Engineer: What surface does the binder cover, and on which target?

Analyst: A mostly helical face of a MerR family transcriptional regulator from Enterobacterales, mixing charged, polar and hydrophobic side chains. All structures here are predictions, and whether a mutation helps, harms or spares binding is computed, not measured.

Engineer: The target sequence is MRPSDLAKLTGVSNRVLRHYESKGLIRSRRLDNGYRDYDPKEAEKVKWVISLIKCGFSTRQIAELEKFSQISDMDDDRFIMCLEQHRNKLQALDTLIELLNERRNALAARIHSYE

The starting minibinder is MTAEEIAKKIKKLAKQFEELGGEFGSKAIRRASKKNQKQLEKLAKKVEDDDDDDDDDLEDIEAVVNNFQEDLDEFKKVVSD

Modelled complex:
Amino acid sequence: MRPSDLAKLTGVSNRVLRHYESKGLIRSRRLDNGYRDYDPKEAEKVKWVISLIKCGFSTRQIAELEKFSQISDMDDDRFIMCLEQHRNKLQALDTLIELLNERRNALAARIHSYE
Amino acid sequence: MTAEEIAKKIKKLAKQFEELGGEFGSKAIRRASKKNQKQLEKLAKKVEDDDDDDDDDLEDIEAVVNNFQEDLDEFKKVVSD
Repeated sequence: MRPSDLAKLTGVSNRVLRHYESKGLIRSRRLDNGYRDYDPKEAEKVKWVISLIKCGFSTRQIAELEKFSQISDMDDDRFIMCLEQHRNKLQALDTLIELLNERRNALAARIHSYE
Repeated sequence: MTAEEIAKKIKKLAKQFEELGGEFGSKAIRRASKKNQKQLEKLAKKVEDDDDDDDDDLEDIEAVVNNFQEDLDEFKKVVSD
């Protein structure tokens, strides 16, 4: 499919698609007329990358997680390691939420002292 | 990367979390940094004590270390901003 079709299907810009390609997360090929063409399977890959970006993973972290993404056996040690990395990301997010709440509460108290 | 090189990276990263936890008054950052420091210290000892790790096992461990490094960088950014 054309870059504009993939962008529309996945909800990201052509610039974002080129960024993901530069990070090795997706691949394109050149048609005879020189235009880029994406395998339809890349749409699922882009959606997978987007889902992890929404969770706060960096593209570098996503590239590391891809090494585990082809493991279907939930008893495999590598699947367990992948799940633990998701849990660690969740803990990191919870930490940042607590930090922002600390800042919010400090500011709220400061505002209250002027009222 | 060799097991020795990975273990050194893990120990350096654990020390960076320790330093971040002592930086200033966020209870959340201090608690998370100490937990991450302890997890990394255990990982480093496991890597040092297990001489039969193969290249695939070390690559998996390095992926975990890189994810911790990204989390440290994010904590530093939010703390300093």

Is binding impaired by the binder mutations Lys27Pro and Asp57Lys?

Analyst: Yes, it is predicted to be impaired, with no reliable pose. The backbone of Lys27, in binder helix 2, hydrogen-bonds to target Glu102, and proline has no amide hydrogen to donate. Asp57 has no steady partner, so proline is the likelier cause.

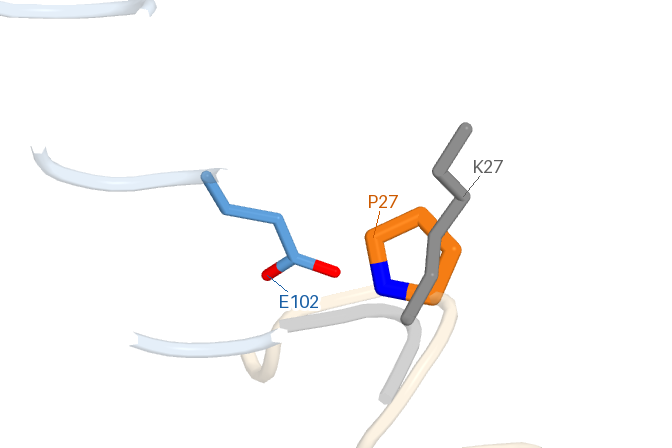
Lys27Pro overlaid on the earlier pose near Glu102, with the old side chain gray, the new one orange and target residues blue. Throughout, dashed lines are the polar contacts of just the one model drawn; the description keeps to bonds found in a majority of the models.

Engineer: Are Ser26Glu and Asp81Glu tolerated without loss of affinity?

Analyst: No, predicted affinity falls and the pose is uncertain. Binder loop residue Ser26 hydrogen-bonds to target Glu102, which a glutamate may repel. The terminal Asp81 only grazes target Arg103.

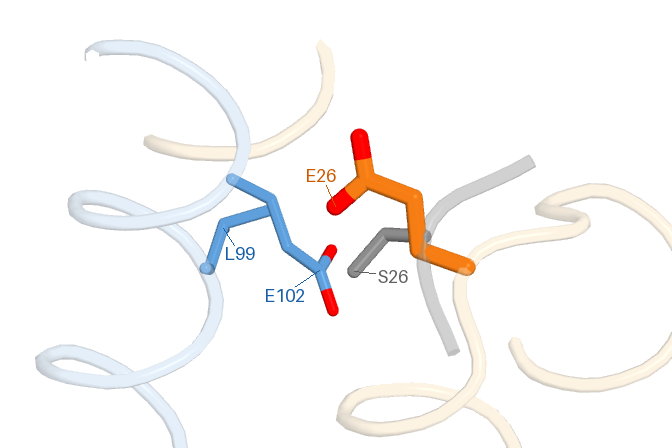
Ser26Glu beside target Leu99 and Glu102.

Engineer: Do Val64Asn and Val78Gln improve complementarity?

Analyst: No, modelled binding worsens sharply, without a dependable pose. In binder helix 3, Val64 rests on target Gln85, and Val78 on Leu96 and Leu99. Polar amides probably replace that packing poorly.

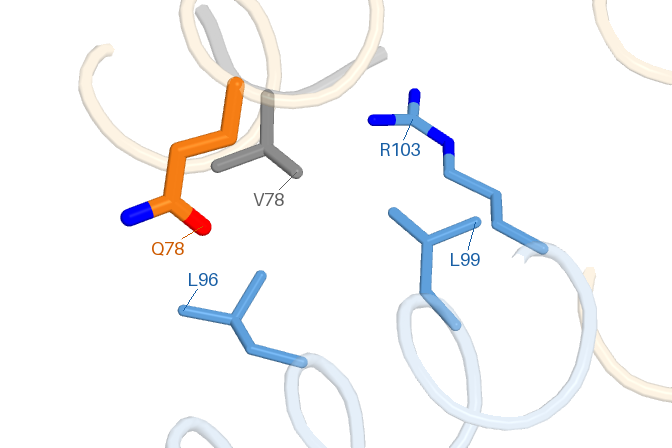
Val78Gln overlaid on the earlier pose, with target Leu96, Leu99 and Arg103.

Engineer: Do Lys27His, Lys35Leu, Asp71Asn and Phe75Tyr weaken or strengthen binding?

Analyst: They strengthen predicted binding, and this becomes the running best. His27 keeps the backbone bond to target Glu102. Leu35 packs against Gln91 where lysine hydrogen-bonded, and Asn71 trades a salt bridge with Lys89 for a hydrogen bond to Gln61. Tyr75 still covers Ala92, Thr95 and Leu96. No single mutation can take the credit.

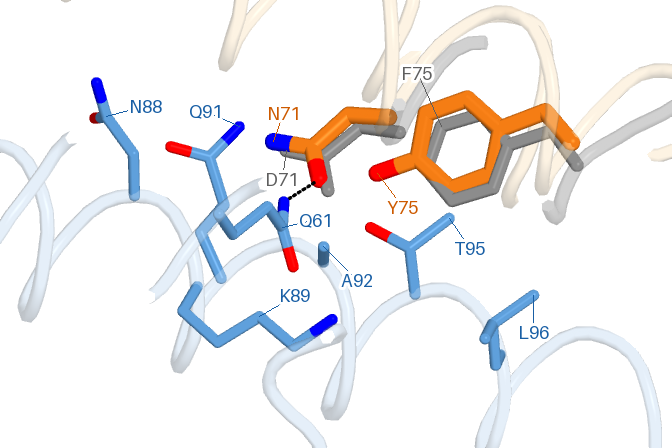
Phe75Tyr and Asp71Asn with target Gln61, Lys89, Ala92, Thr95 and Leu96.

Engineer: Building on that, do Ala28Pro, Arg31Ala, Ala32Gly and Phe68Leu impair binding?

Analyst: Yes, severely in the prediction, leaving no trustworthy pose. Ala28's backbone bonds to target Glu102, Arg31 pairs with Glu98, Ala32 sits on Thr95 and Phe68 brushes Asn88. Proline and alanine cannot make the first two links, and glycine may loosen the helix.

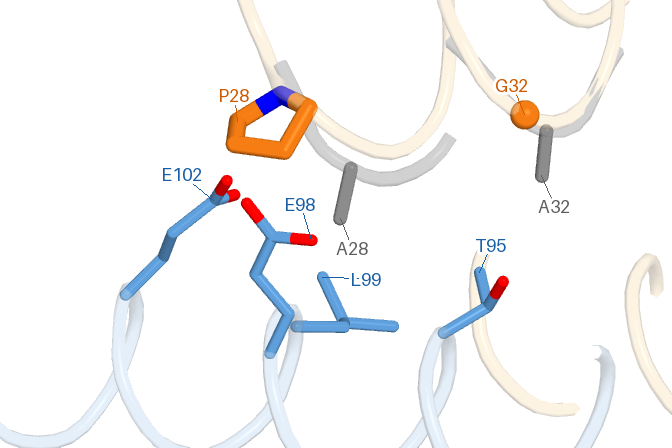
Ala28Pro and Ala32Gly overlaid on the earlier pose, with target Thr95, Glu98, Leu99 and Glu102.

Engineer: Are Gln39Arg and Glu70Arg tolerated?

Analyst: No, much of the predicted affinity is lost, along with a clear pose. Gln39 barely reaches target Asn88 and Gln91. Glu70 lies against Gln61, where an arginine might be repelled by the neighbouring Arg60.

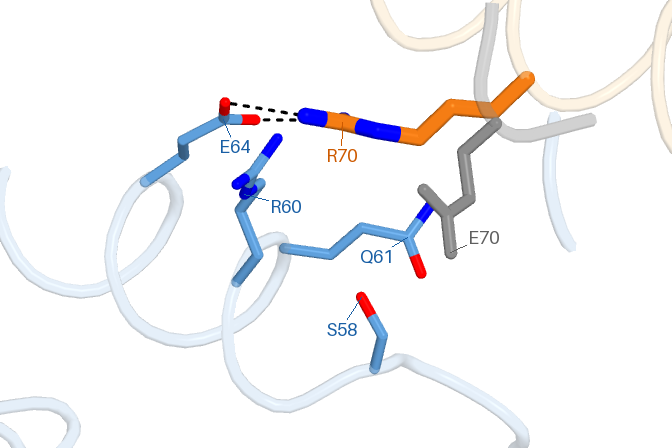
Glu70Arg with target Ser58, Arg60, Gln61 and Glu64.

Engineer: Is the fit improved by Ala28Glu, Arg31Ile, Glu70Ala and Glu74Asp?

Analyst: No, computed binding is far worse and the pose unresolved. Glu28 would add negative charge near target Glu98 and Glu102 just as Arg31's salt bridge goes. Ala70 offers Gln61 less surface, and the shorter Asp74 may miss Lys89, the glutamate's partner.

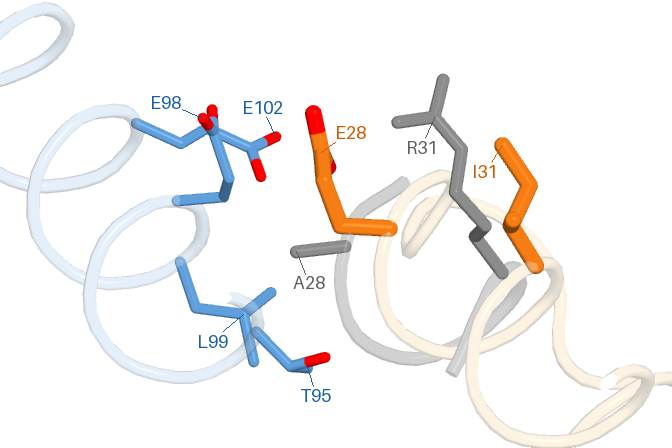
Ala28Glu and Arg31Ile with target Thr95, Glu98, Leu99 and Glu102.

Engineer: Which way do Leu35Gln and Ala63Gly move binding?

Analyst: They weaken it in the model. Gln35 hydrogen-bonds to target Gln91 in place of leucine's packing, and Gly63 largely loses alanine's contact with Glu64 and Phe68. Binder Glu59 gains a salt bridge to target Lys67, apparently too little compensation.

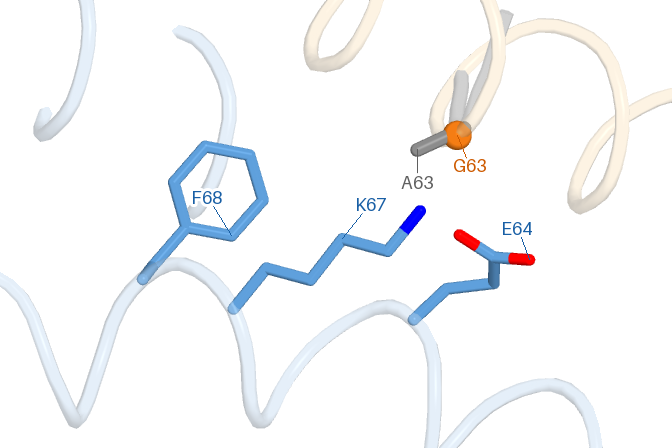
Ala63Gly with target Glu64, Lys67 and Phe68.

Engineer: Is binding impaired by His27Leu, Asn71Glu, Glu74Arg and Tyr75Glu?

Analyst: Yes, a heavy loss is predicted, with no settled pose. Arg74 would face its own charge in target Lys89, and Glu75 would put a charge on the Ala92, Thr95 and Leu96 patch. The bonds from His27 to Glu102 and Asn71 to Gln61 may also suffer.

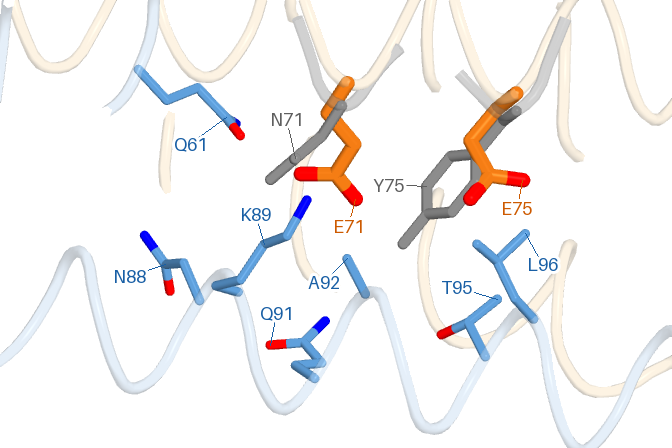
Asn71Glu and Tyr75Glu overlaid on the earlier pose, with target Gln61, Lys89, Ala92, Thr95 and Leu96.

Engineer: Are Gln39Lys and Asp57Lys tolerated?

Analyst: Yes, and predicted affinity even improves, making this the running best. Where glutamine hardly made contact, Lys39 forms a salt bridge with target Glu84 and a hydrogen bond to Asn88. Binder Val64 also gains target Met81, and Asn67 bonds to Gln61. Lys57 has no steady partner, though its charge could still matter.

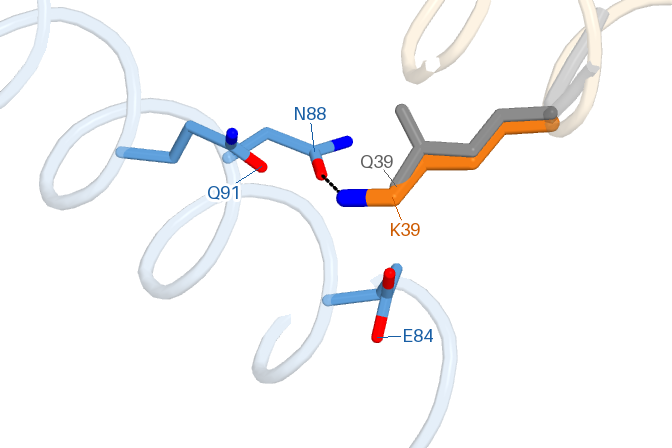
Gln39Lys with target Glu84, Asn88 and Gln91.

Engineer: From there, do Ser26Ile, Lys39Tyr, Val64Ser and Tyr75Gln improve complementarity?

Analyst: No, modelled binding deteriorates greatly and no convincing pose emerges. Ile26 cannot make serine's bond to target Glu102, nor Tyr39 the salt bridge to Glu84. Ser64 and Gln75 probably give up hydrophobic packing on Met81 and Leu96, respectively.

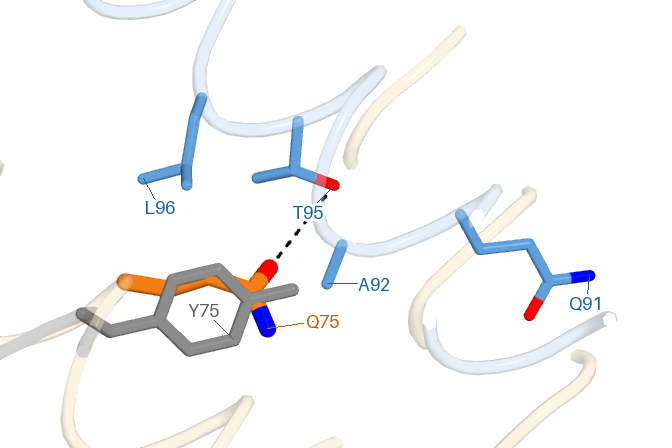
Tyr75Gln with target Gln91, Ala92, Thr95 and Leu96.

Engineer: Do Ala28Asn, Glu74His, Val79Asp and Asp81Trp weaken or strengthen binding?

Analyst: They weaken predicted binding greatly, and placement is uncertain. Asn28 may crowd alanine's spot against target Glu98 and Leu99, while His74 lacks the negative charge that pairs with Lys89. Binder Val79 and Asp81 hardly touch the target, so contacts say little about them.

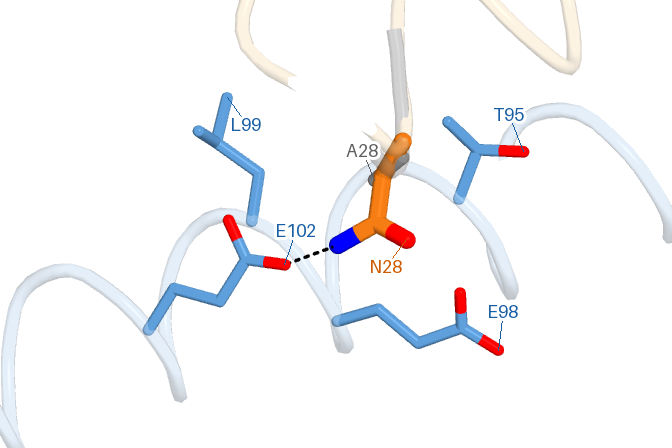
Ala28Asn with target Thr95, Glu98, Leu99 and Glu102.

Engineer: Do Arg31Tyr, Leu35Ile, Asn66Ser and Glu70Gln impair binding?

Analyst: Yes, the computed drop is large. Ile35 still meets target Gln91 and Ser66 still bonds to Glu64, but Tyr31 loses the salt bridge to Glu98 and Gln70 the one to Arg60. Those charge pairs plausibly matter, although binder Ile29, Val64 and Asn67 lose contacts too.

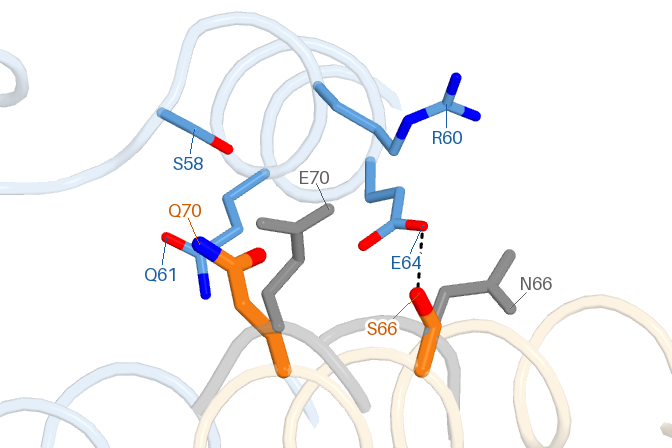
Glu70Gln and Asn66Ser with target Ser58, Arg60, Gln61 and Glu64.

Engineer: Does affinity survive Ile29Met, Ala32Leu, Glu70Asp and Asp81Glu?

Analyst: No, it is predicted to fall steeply, with no firm pose. Asp70 keeps its charge but may be too short for target Arg60. Met29 and Leu32 could disturb the packing on Leu99 and Thr95, while position 81 is peripheral.

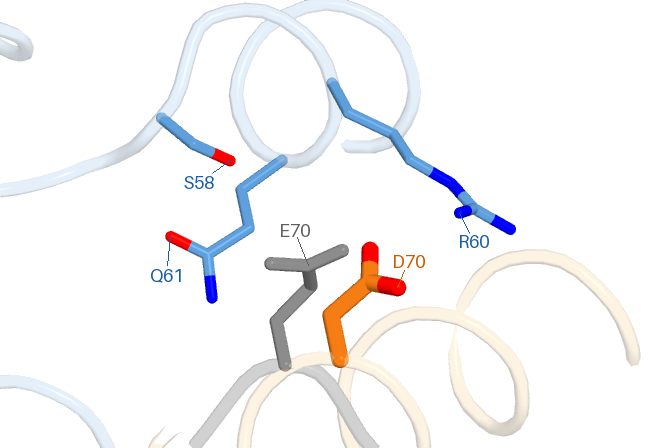
Glu70Asp with target Ser58, Arg60 and Gln61.

Engineer: Does Ala32Leu with Asp56Glu improve the fit?

Analyst: No, predicted binding is much worse, despite new contacts. Leu32 reaches target Gln91 as well as Thr95, and the previously unpaired position 56 forms a salt bridge with Arg78. But binder Ala28 and Val78 lose Leu99, and Tyr75 loses Thr95, suggesting that leucine's bulk props the interface open.

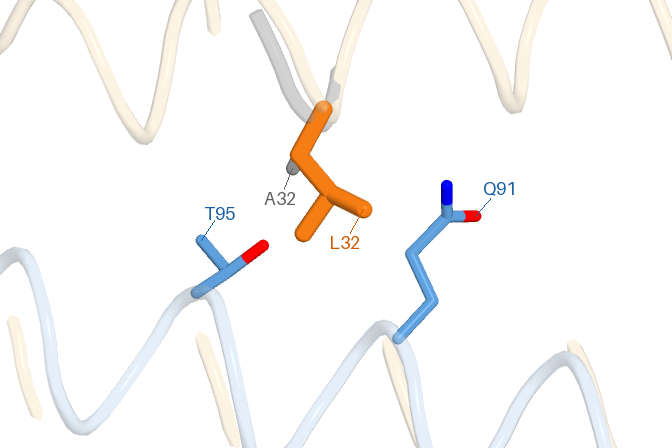
Ala32Leu with target Gln91 and Thr95.

Engineer: Is binding weaker or stronger with Leu35Phe, Asp60Leu, Asn67Tyr and Asn71Lys?

Analyst: Far weaker, by prediction. Phe35 stays on target Gln91, and Leu60 keeps its packing without the Arg78 salt bridge. Tyr67 reaches Phe57 but drops hydrogen bonds to Gln61 and Gln85, while Lys71 leaves Gln61 for Gln91 and Ala92. Dismantling that polar network may be the main cost.

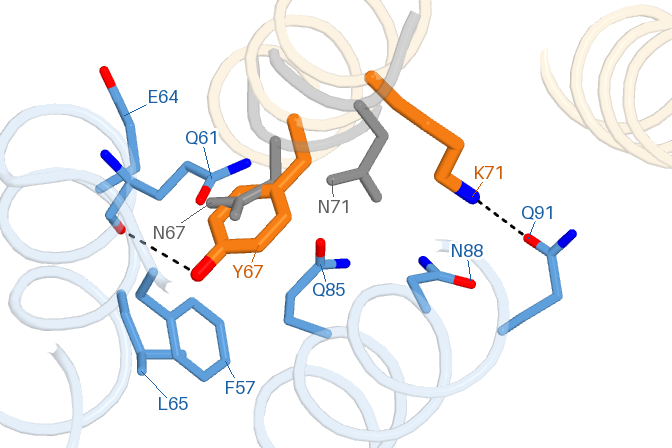
Asn67Tyr and Asn71Lys with target Phe57, Gln61, Gln85 and Gln91.

Engineer: Is binding impaired by Ala28Lys, Lys39His, Asp60Lys and Asn67Gln?

Analyst: Yes, greatly in the model. Lys28 loses target Leu99 and the Glu102 backbone bond, His39 only hydrogen-bonds to Glu84, Lys60 loses Arg78, and Gln67 exchanges Gln61 for Asn88. Binder Ser26 gains contacts while Arg31, Ala32 and Val64 lose some, so the binder seems to shift.

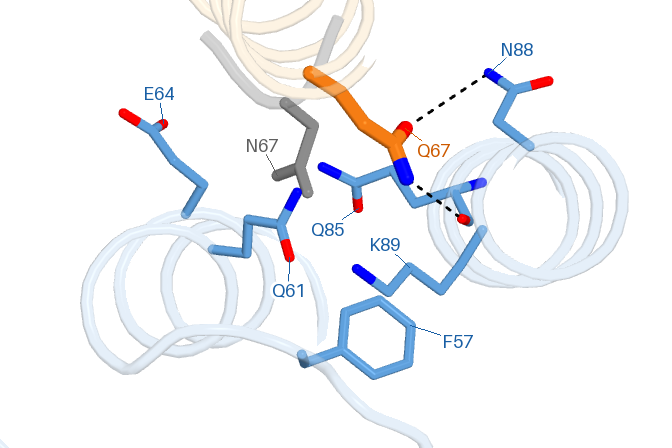
Asn67Gln with target Gln61, Gln85 and Asn88.

Engineer: Are Asp60Asn, Glu74Gln, Tyr75Ile and Val79Ala tolerated?

Analyst: Yes, and expected affinity rises, giving a new running best. Asn60 loses target Arg78 but stays on Phe68 and Met81. Gln74 hydrogen-bonds to Lys89 and adds packing on Leu96, Ile75 covers the same patch as tyrosine, and Ala79's backbone bonds to Arg103. Binder Asn67 and Asn71 gain contacts, while Val78 loses Leu99. Two salt bridges go, so closer overall packing may explain the gain.

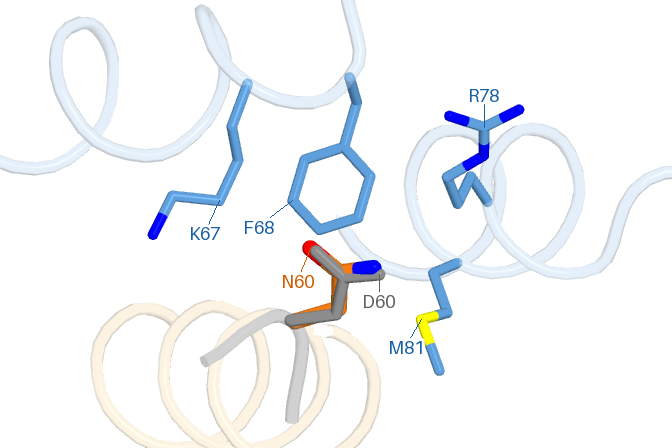
Asp60Asn with target Lys67, Phe68, Arg78 and Met81.

Engineer: Which design is best overall?

Analyst: That one, with a confidently modelled interface and far better predicted binding than the start. Its sequence is MTAEEIAKKIKKLAKQFEELGGEFGSHAIRRASKLNQKKLEKLAKKVEDDDDDDDDKLENIEAVVNNFQENLDQIKKVASD

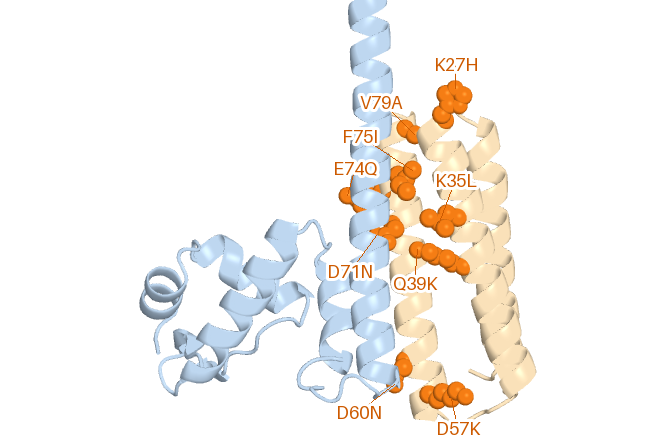
The final complex, with the target pale blue, the binder pale orange and side chains that differ from the start as orange spheres.

Engineer: So what does this target want from a binder?

Analyst: Every step combines mutations, so individual preferences are inferences. The predictions favor Ser26 and free backbone amides at binder positions 27 and 28 for target Glu102, with Arg31 opposite Glu98. They favor small alanines at 28, 32 and 63, and hydrophobic side chains at 29, 35, 64, 75 and 78, especially over the target's Ala92, Thr95, Leu96 and Leu99.

On the polar side, they favor Lys39 near target Asn88, Glu70 facing Arg60, and asparagines at 67 and 71 around Gln61. Neutral amides serve at 60 and 74, so not every salt bridge is needed. They argue against proline at the start of helix 2, glycine in the contact helices, bulk at 28 or 32, polar replacements for the packing residues, and like charges facing each other.